Engineering an antibody Fv against an actinomycete antitoxin protein

Target sequence: MAKQDNVSFMRLVDDVTETVIPQSDFALAVGASERTVQNWSSGQTKPRGDAVRRVLDLVYLVKELREVYTDEGIHIWLQSRNRNLNGRRPLDLLGAGQIDEVLDEVQRVVGGM

Starting Fv: VH: QVQLQESGPGLVKPSETLSLTCTVSGFSVSASYWHWVRQAPGKGLEWLGVILLGGVTFYNTPFTSRLTISVDTSKNQFSLKLSSVTAADTAVYYCAREGLKFFGHWGQGTLVTVSS VL: EIVLTQSPDFQSVTPKEKVTITCRASQSVKNKLHWYQQKPDQSPKLLIKHASQLASGIPSRFSGSGSGTDFTLTINSLEAEDAATYYCQQTDSLSRTFGQGTKLEIK

In silico complex, binder last:
Amino acid sequence: MAKQDNVSFMRLVDDVTETVIPQSDFALAVGASERTVQNWSSGQTKPRGDAVRRVLDLVYLVKELREVYTDEGIHIWLQSRNRNLNGRRPLDLLGAGQIDEVLDEVQRVVGGM
Amino acid sequence: QVQLQESGPGLVKPSETLSLTCTVSGFSVSASYWHWVRQAPGKGLEWLGVILLGGVTFYNTPFTSRLTISVDTSKNQFSLKLSSVTAADTAVYYCAREGLKFFGHWGQGTLVTVSS
Amino acid sequence: EIVLTQSPDFQSVTPKEKVTITCRASQSVKNKLHWYQQKPDQSPKLLIKHASQLASGIPSRFSGSGSGTDFTLTINSLEAEDAATYYCQQTDSLSRTFGQGTKLEIK
């Protein structure tokens, strides 16, 4: 495993929560409490275990969507019902732990451009 | 378009530190996942590690004690340092950009020879 | 760690013939399996992404199939310029590992 510190993860969390989605939605998407996300954003703690993968997946999804959307557009996309996701919102799928289905849809949207 | 170019010394002495830089043009170094891959003469591709936004890094297991990957956003570059090199570290070193879970952009590669 | 095993390691082939190269993953990588071509003294070049999607600018004689653990790269009518080494790569794990390579030479 690579060396990781609280500041590196603070920057990853802040990149998304400052301009794309609020900390409460971030917490839902990665399966953590909002207090936990606040602690990550302040640099007091860092993600561990499964939370690492979920944070990295969300950050990856956001960076891929930035190829085709503004940050405001990404927020809208995450909160909008999506026909290719059977009318479900990407944010709700993330909160239910369905990251792979959302990533496949992002691949289609970005790769189809 | 996006271009990657490796640079650094082609000859490094045993026990010293191999240091390479990848210069990125046509894309922000802050906006992607950036990889180092190497290939010893006559051998296959060996993934070394990745750096992503915020300075988070993941290294291939054999290299975790010797490898450092870093980014310099002001120069739009990312770098590799491999300490305590031996002849086994002689290879062509490639930098690569990951998007959509594949490596779509590669540098030309630079040969580094470890010799006394 | 996910290990990718390619077969064969080496194959001497005749132009116009169909060539099949396999890649087997030690555990499921879903569709996160990609194929690269590398000619002598050149960087790897992406051929197939996500198991079966042809990369931009790649001739239609190349195709990929499979999912999970068993994947295949096919060259339907080999051209002399296809003499190269071919690598599979998985990106489902953080490690982004490569297969050992398959070298194709023209008879």
């Amino acid at each position: 495993m690579a060396k990781q510190d609280n500041v590196s993860f603070m920057r990853l969390v802040d990149d998304v929560t400052e301009t794309v989605i609020p900390q409460s939605d971030f917490a839902l998407a990665v399966g953590a409490s909002e207090r936990t996300v606040q602690n990550w954003s302040s640099g007091q703690t860092k993600p561990r275990g499964d939370a690492v993968r979920r944070v990295l997946d969300l950050v990856y999804l956001v960076k891929e969507l930035r190829e085709v959307y503004t940050d405001e557009g990404i927020h809208i996309w995450l909160q909008s019902r999506n026909r290719n996701l059977n009318g479900r919102r990407p944010l709700d799928l993330l909160g239910a732990g369905q990251i792979d289905e959302v990533l496949d849809e992002v691949q289609r949207v970005v790769g189809g451009m | 378009q996006v271009q990657l170019q490796e640079s650094g010394p082609g000859l490094v002495k045993p026990s010293e530190t191999l240091s390479l830089t990848c210069t990125v043009s046509g894309f922000s170094v802050s906006a992607s996942y950036w990889h180092w891959v190497r290939q010893a003469p006559g051998k296959g591709l060996e993934w070394l590690g990745v750096i992503l936004l915020g300075g988070v890094t993941f290294y291939n297991t054999p290299f975790t004690s010797r490898l450092t990957i870093s980014v310099d956003t002001s120069k739009n570059q990312f770098s590799l340092k491999l300490s305590s090199v031996t002849a086994a570290d002689t290879a062509v070193y490639y930098c690569a950009r990951e998007g959509l879970k594949f490596f779509g952009h590669w540098g030309q590669g630079t040969l580094v020879t470890v010799s006394s | 760690e996910i290990v990718l095993t390619q077969s064969p390691d080496f194959q001497s082939v005749t132009p116009k013939e169909k060539v099949t190269i396999t890649c087997r993953a030690s555990q499921s990588v879903k569709n996160k399996l990609h194929w690269y071509q590398q000619k002598p003294d050149q960087s790897p070049k992406l051929l197939i992404k996500h198991a079966s999607q042809l990369a931009s600018g790649i001739p239609s004689r190349f195709s990929g199939s499979g999912s999970g653990t068993d994947f295949t790269l096919t060259i339907n009518s080999l051209e002399a310029e296809d003499a190269a080494t071919y690598y599979c790569q998985q990106t489902d794990s953080l490690s982004r590992t490569f297969g050992q390579g398959t070298k194709l030479e023209i008879k």

The target is an antitoxin Xre/MbcA/ParS-like toxin-binding domain-containing protein from Actinomycetes, possibly a single domain of it. The site is mostly helical. VH meets the target's N-terminal region around Ser8 and Leu12 and a helical face bearing Tyr60, Lys63, Glu64 and Glu67, while VL reaches target Asp100, Asp104 and Gln107. Numbering is sequential along each chain, without an antibody numbering scheme.

Every structure and outcome here is a computed view of the interface, not a laboratory measurement. Each round mutates the best design so far, the incumbent, and is judged against it.

Round 1 combines VH Phe58→Met, VH Leu100→Thr and VL Lys32→Gly. Phe58 rests against target Ala2 and Leu56, and Lys32 pairs with target Asp104. Leu100 contacts target Gln107 and Val110 while its backbone hydrogen-bonds to Tyr60 and Glu64. The set is predicted to be severely damaging. No reliable complex emerges, plausibly because nonpolar contact and a salt bridge are given up together.

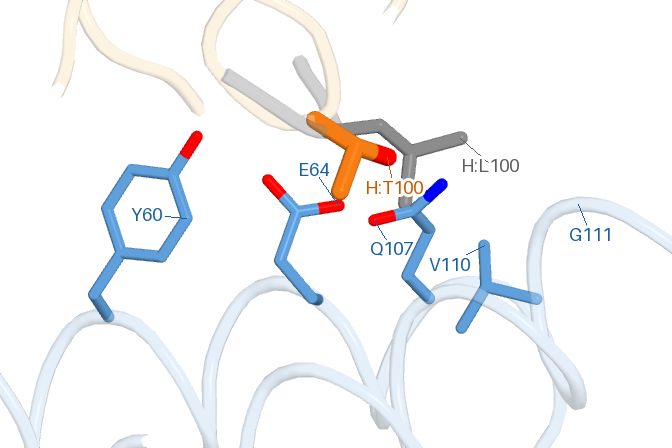
VH Leu100→Thr overlaid on the incumbent's pose near target Tyr60, Glu64, Gln107 and Val110, with the old side chain gray, the new one orange and target residues blue. Here and below, any dashes link polar atoms that lie close in one sampled model; the text follows the consensus of the predictions, so the two can differ.

Round 2 makes VH Phe27→Asp and VH Leu52→Asn, replacing residues that lie against target Glu67 and Leu12, respectively. This is expected to hurt badly, and the Fv cannot be placed with confidence. Aspartate may repel the glutamate, and asparagine may suit a nonpolar neighbor poorly, but the effects cannot be separated.

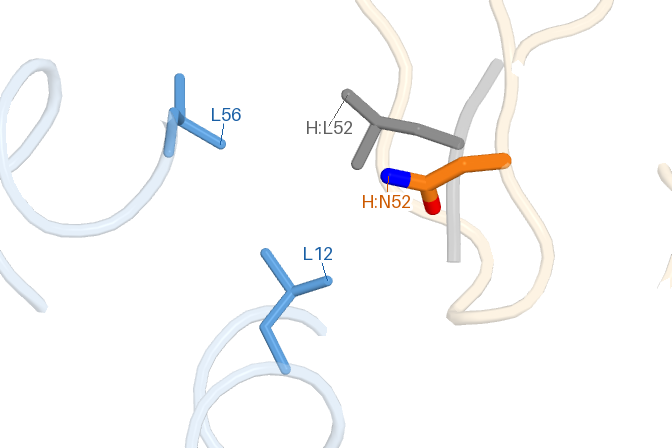
VH Leu52→Asn overlaid on the incumbent's pose, with target Leu12 and Leu56.

In round 3, VL Leu94→Arg alters a residue that only grazes target Leu56. The prediction is heavy damage, with no dependable binding geometry. So faint a contact does not explain this, though a long, charged side chain may be hard to accommodate there.

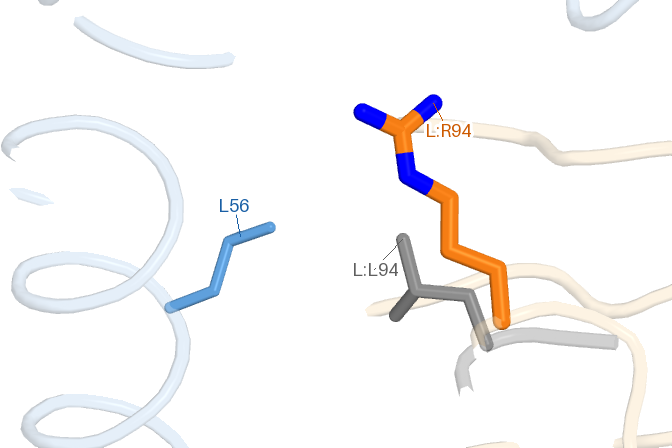
VL Leu94→Arg beside target Leu56.

Round 4 tries VL Leu94→Met at the same position, along with VL Lys30→His, where the lysine forms a salt bridge with target Asp100. The pair is expected to hurt greatly, leaving the complex uncertain. A mostly neutral histidine probably cannot sustain the bridge, and VL position 94 may also need leucine's particular shape.

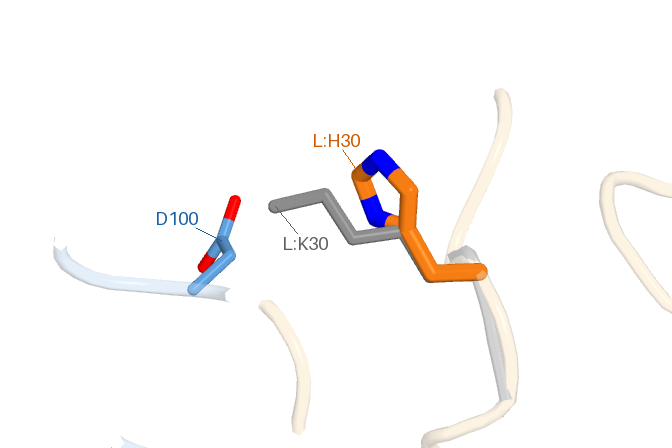
VL Lys30→His overlaid on the incumbent's pose, with target Asp100.

Round 5 introduces VH Ser32→Asp and VH Val56→Leu. The serine just brushes target Lys63, and the valine sits against target Gln4, Ser8 and Leu12. Together they are predicted to be advantageous, and the variant becomes the incumbent. Asp32 forms a salt bridge with Lys63, despite the nearby negative charges of target Glu64 and Glu67. The longer leucine reaches target Phe9 as well. Elsewhere, the VH Gly54 backbone gains a hydrogen bond to target Arg11, and VH Phe58 leaves target Ala2. Charge pairing, fuller packing or both could account for the gain.

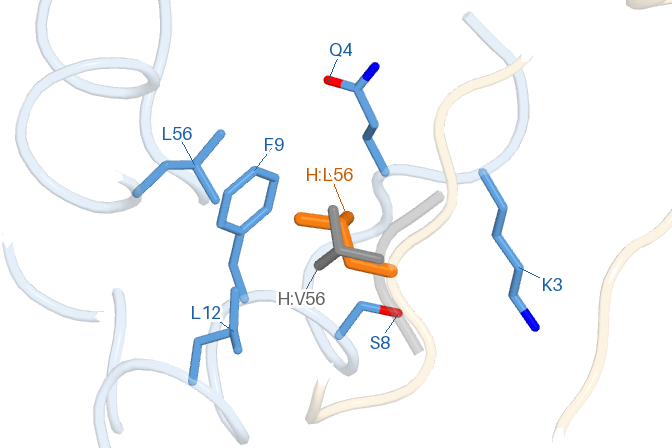
VH Val56→Leu among target Gln4, Ser8, Phe9 and Leu12.

Round 6 tests VH Ala31→Lys, at a residue in marginal contact with target Lys63. It is expected to help and is carried forward. The lysine makes the same marginal contact, so the contacts offer no explanation.

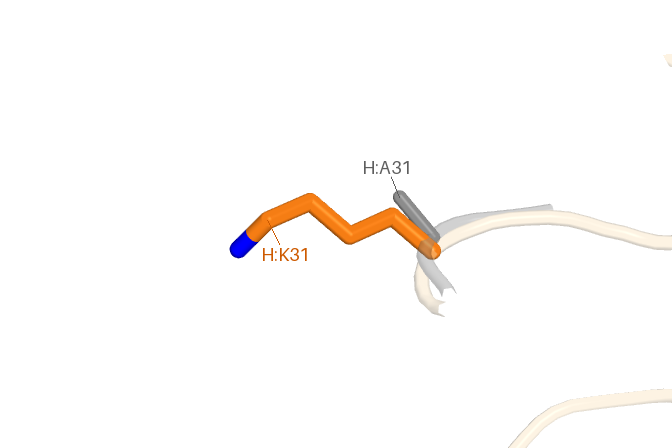
VH Ala31→Lys, with no target residue close enough to draw.

Round 7 brings VH Ser28→Pro, Gly55→Glu and Gly99→Ser. Ser28 has no consistent contact, Gly55 skims target Lys3 and Ser8, and Gly99 skims target Tyr60, Lys63 and Glu64. Predicted to be advantageous as a group, all three enter the incumbent. Glu55 forms a salt bridge with target Arg11, hydrogen-bonds to Ser8 through side chain and backbone, and lies against Leu12. Pro28 and Ser99 contribute little or no contact. VL Gln53 gains a hydrogen bond to target Gln107, while VH Gly54 and Leu56 give up their contacts with target Ser8. The glutamate is the most visible candidate for the benefit, but it is not tested alone.

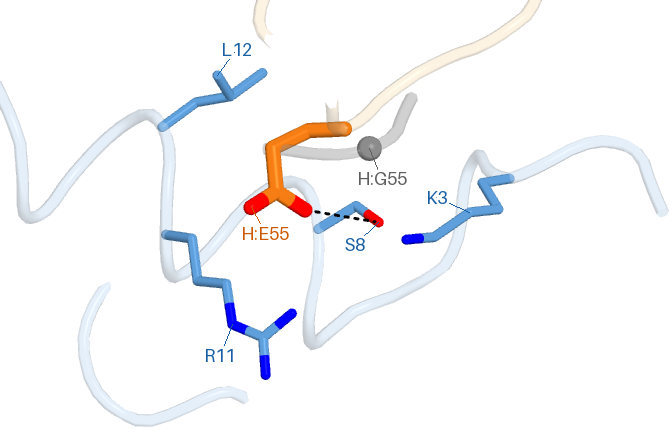
VH Gly55→Glu with target Lys3, Ser8, Arg11 and Leu12.

Round 8 is the reversion VH Leu56→Val, where the leucine now touches target Gln4, Phe9 and Leu12. It is expected to hurt, so leucine stays. Valine keeps those partners, and some packing appears elsewhere, but the backbone hydrogen bond between VH Thr57 and target Lys3 disappears. Leucine's extra carbon may fill the site better and keep the neighboring backbone aligned.

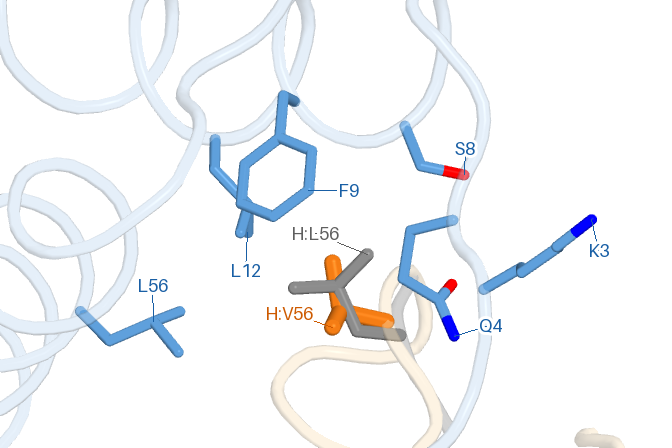
VH Leu56→Val with target Lys3, Gln4, Phe9 and Leu12.

In round 9, VH Ser99→Lys replaces a residue in light contact with target Tyr60, Lys63, Glu64 and Glu67. The mutation is predicted to be tolerated, with no clear gain, and the incumbent keeps serine. Lys99 makes a salt bridge with Glu67, but VH Leu53 loses contact with target Lys63 and VL Gln53 loses its bond to target Gln107. Gains and losses may roughly cancel.

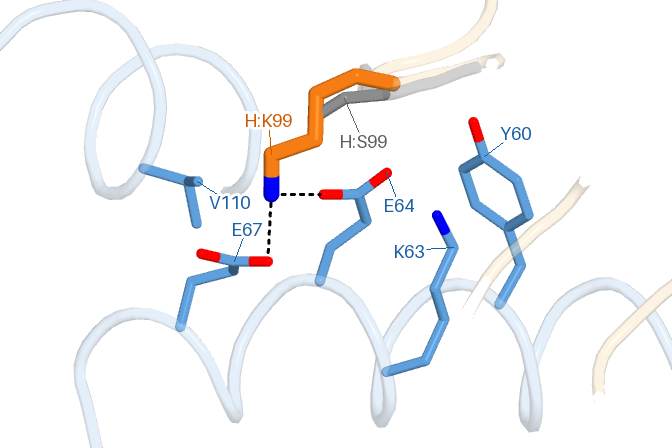
VH Ser99→Lys with target Tyr60, Lys63, Glu64 and Glu67.

Round 10 makes VH Glu98→Ile. The glutamate lies against target Tyr60 and hydrogen-bonds to it. Severe damage is predicted, and no trustworthy pose is found. Isoleucine's side chain cannot accept a hydrogen bond, which suggests that the tyrosine needs a suitably placed polar partner.

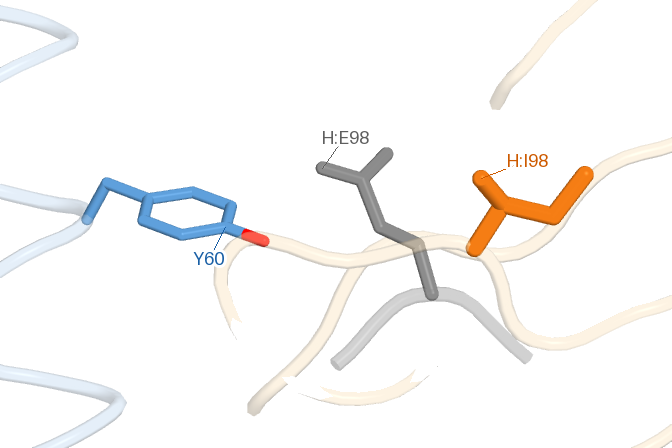
VH Glu98→Ile overlaid on the incumbent's pose, with target Tyr60.

Round 11 applies VH Asp32→Tyr to the salt-bridge partner of target Lys63. This is expected to hurt a great deal. The tyrosine settles against target Glu64 and the bridge is lost. Although contacts form elsewhere, VH Tyr33 also leaves Lys63, and VH Glu55 and Thr57 lose backbone hydrogen bonds to the target. Since the starting design manages with serine here, the ring's bulk may matter as well as the missing charge.

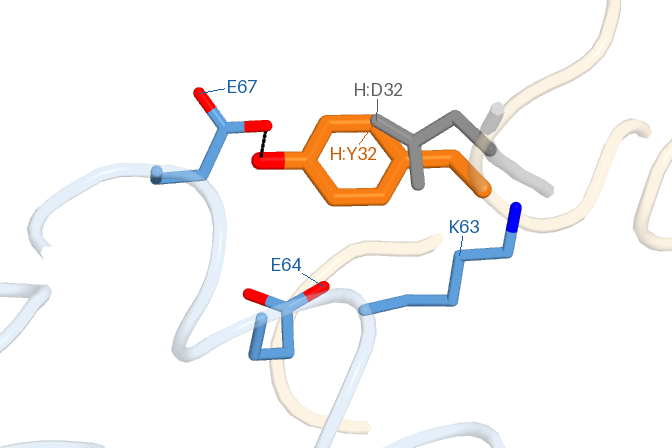
VH Asp32→Tyr with target Lys63, Glu64 and Glu67.

Round 12 pairs VH Tyr33→Pro with VH Arg97→Lys. The tyrosine leans on target Tyr60 and Lys63, and the arginine forms a salt bridge with target Glu67. The combination is predicted to be highly damaging, with no well-defined complex. Proline removes an aromatic surface and may distort the loop, while lysine may not match arginine's reach; either could be responsible.

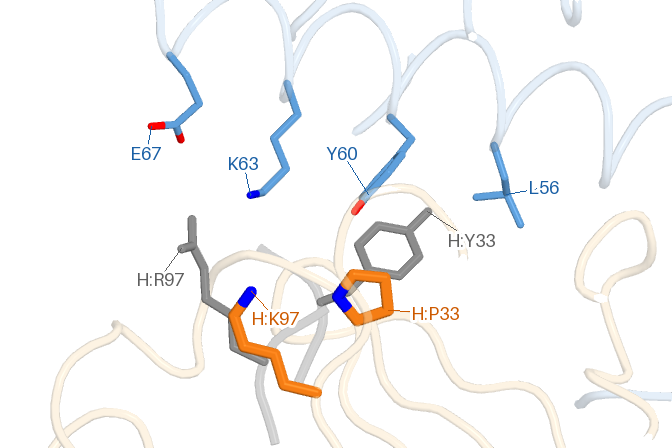
VH Tyr33→Pro and Arg97→Lys with target Leu56, Tyr60, Lys63 and Glu67.

Round 13 combines VH Leu56→Val, VH Glu98→His and VL Arg96→Tyr. The leucine contacts target Gln4, Phe9 and Leu12, the glutamate bonds to target Tyr60, and the arginine has no regular target partner. The trio is expected to hurt severely, and the pose becomes unreliable. Valine alone does less harm, so the other mutations probably contribute, and round 10 makes the loss of Glu98 a natural suspect.

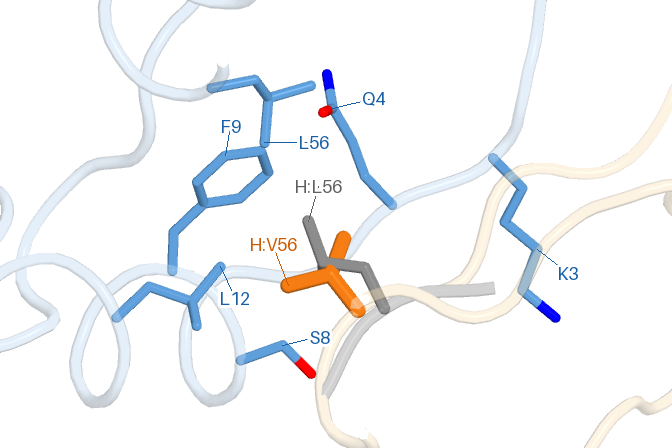
VH Leu56→Val among target Gln4, Ser8, Phe9 and Leu12.

Round 14 makes the reversions VH Glu55→Gly and VH Leu56→Val. The glutamate engages target Ser8, Arg11 and Leu12, and the leucine touches target Gln4, Phe9 and Leu12. The change is predicted to be damaging. Glycine merely brushes Ser8, the Arg11 bridge is gone, and valine no longer reaches Phe9, although VH Leu52 and Gly54 regain earlier contacts. Because valine alone is also unfavorable, the glutamate's own contribution remains unsettled.

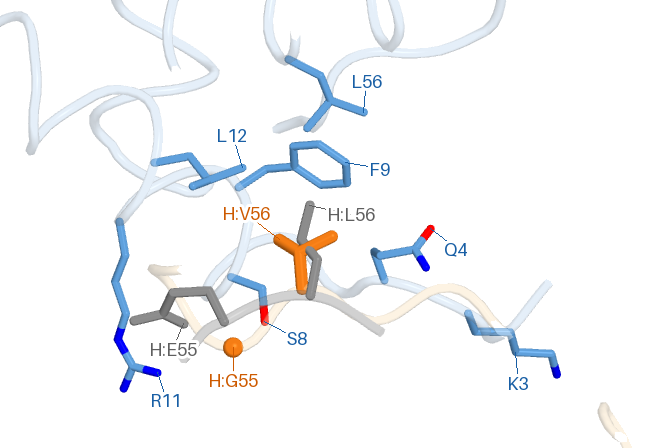
VH Glu55→Gly and Leu56→Val with target Ser8, Phe9, Arg11 and Leu12.

Round 15 tests VH Lys31→Asp, VH Glu98→Trp and VL Gln53→Leu. The lysine scarcely meets target Lys63, while the glutamate and glutamine hydrogen-bond to target Tyr60 and Gln107, respectively. These mutations are expected to hurt badly, and no convincing arrangement results. Lost hydrogen bonds and tryptophan's bulk are plausible causes, consistent with the other replacements of Glu98.

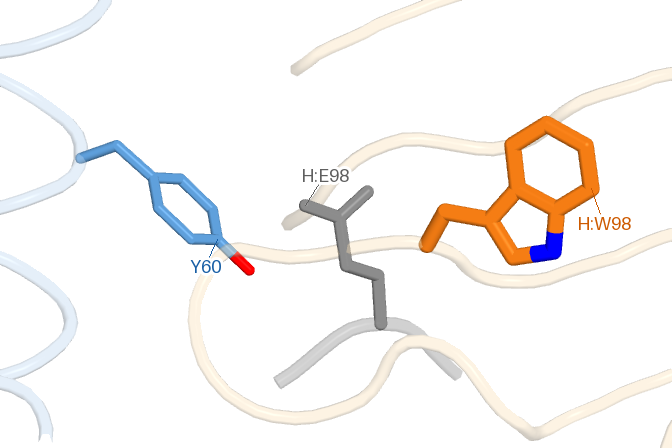
VH Glu98→Trp beside target Tyr60.

The best design overall is the incumbent from round 7, carrying VH Ser28→Pro, Ala31→Lys, Ser32→Asp, Gly55→Glu, Val56→Leu and Gly99→Ser, with VL unchanged. It is predicted to be far better than the start, and its interface is modelled with confidence.

Final Fv: VH: QVQLQESGPGLVKPSETLSLTCTVSGFPVSKDYWHWVRQAPGKGLEWLGVILLGELTFYNTPFTSRLTISVDTSKNQFSLKLSSVTAADTAVYYCARESLKFFGHWGQGTLVTVSS VL: EIVLTQSPDFQSVTPKEKVTITCRASQSVKNKLHWYQQKPDQSPKLLIKHASQLASGIPSRFSGSGSGTDFTLTINSLEAEDAATYYCQQTDSLSRTFGQGTKLEIK

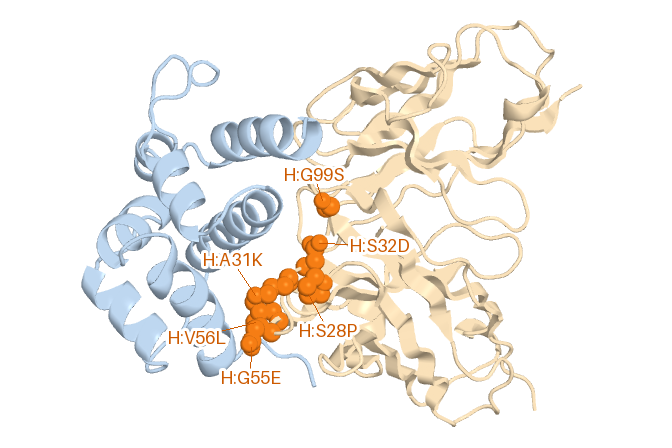
The whole final complex, with the target pale blue, the Fv pale orange and side chains that differ from the start as orange spheres.

The predictions favor a binder that surrounds target Tyr60, using a hydrogen-bonding glutamate at VH 98, an aromatic ring at VH 33 and the backbone of VH Leu100 and Lys101. They favor a small acidic residue at VH 32 facing target Lys63, and leucine over valine at VH 56 against target Phe9 and Leu12. Single mutations support the choices at VH 32, 56 and 98. Evidence from combined mutations is consistent with further charge pairing: VH Glu55 with target Arg11, VH Arg97 with target Glu67, and VL Lys30 and Lys32 with target Asp100 and Asp104. Lysine is also preferred to alanine at VH 31, for no evident structural reason.

The predictions disfavor replacing VH Glu98, placing a bulky ring at VH 32 or putting arginine at VL 94. Less directly, they argue against polar replacements for VH Phe27, Leu52 and Leu100. An added salt bridge, as at VH 99, need not improve predicted binding when other contacts are lost with it.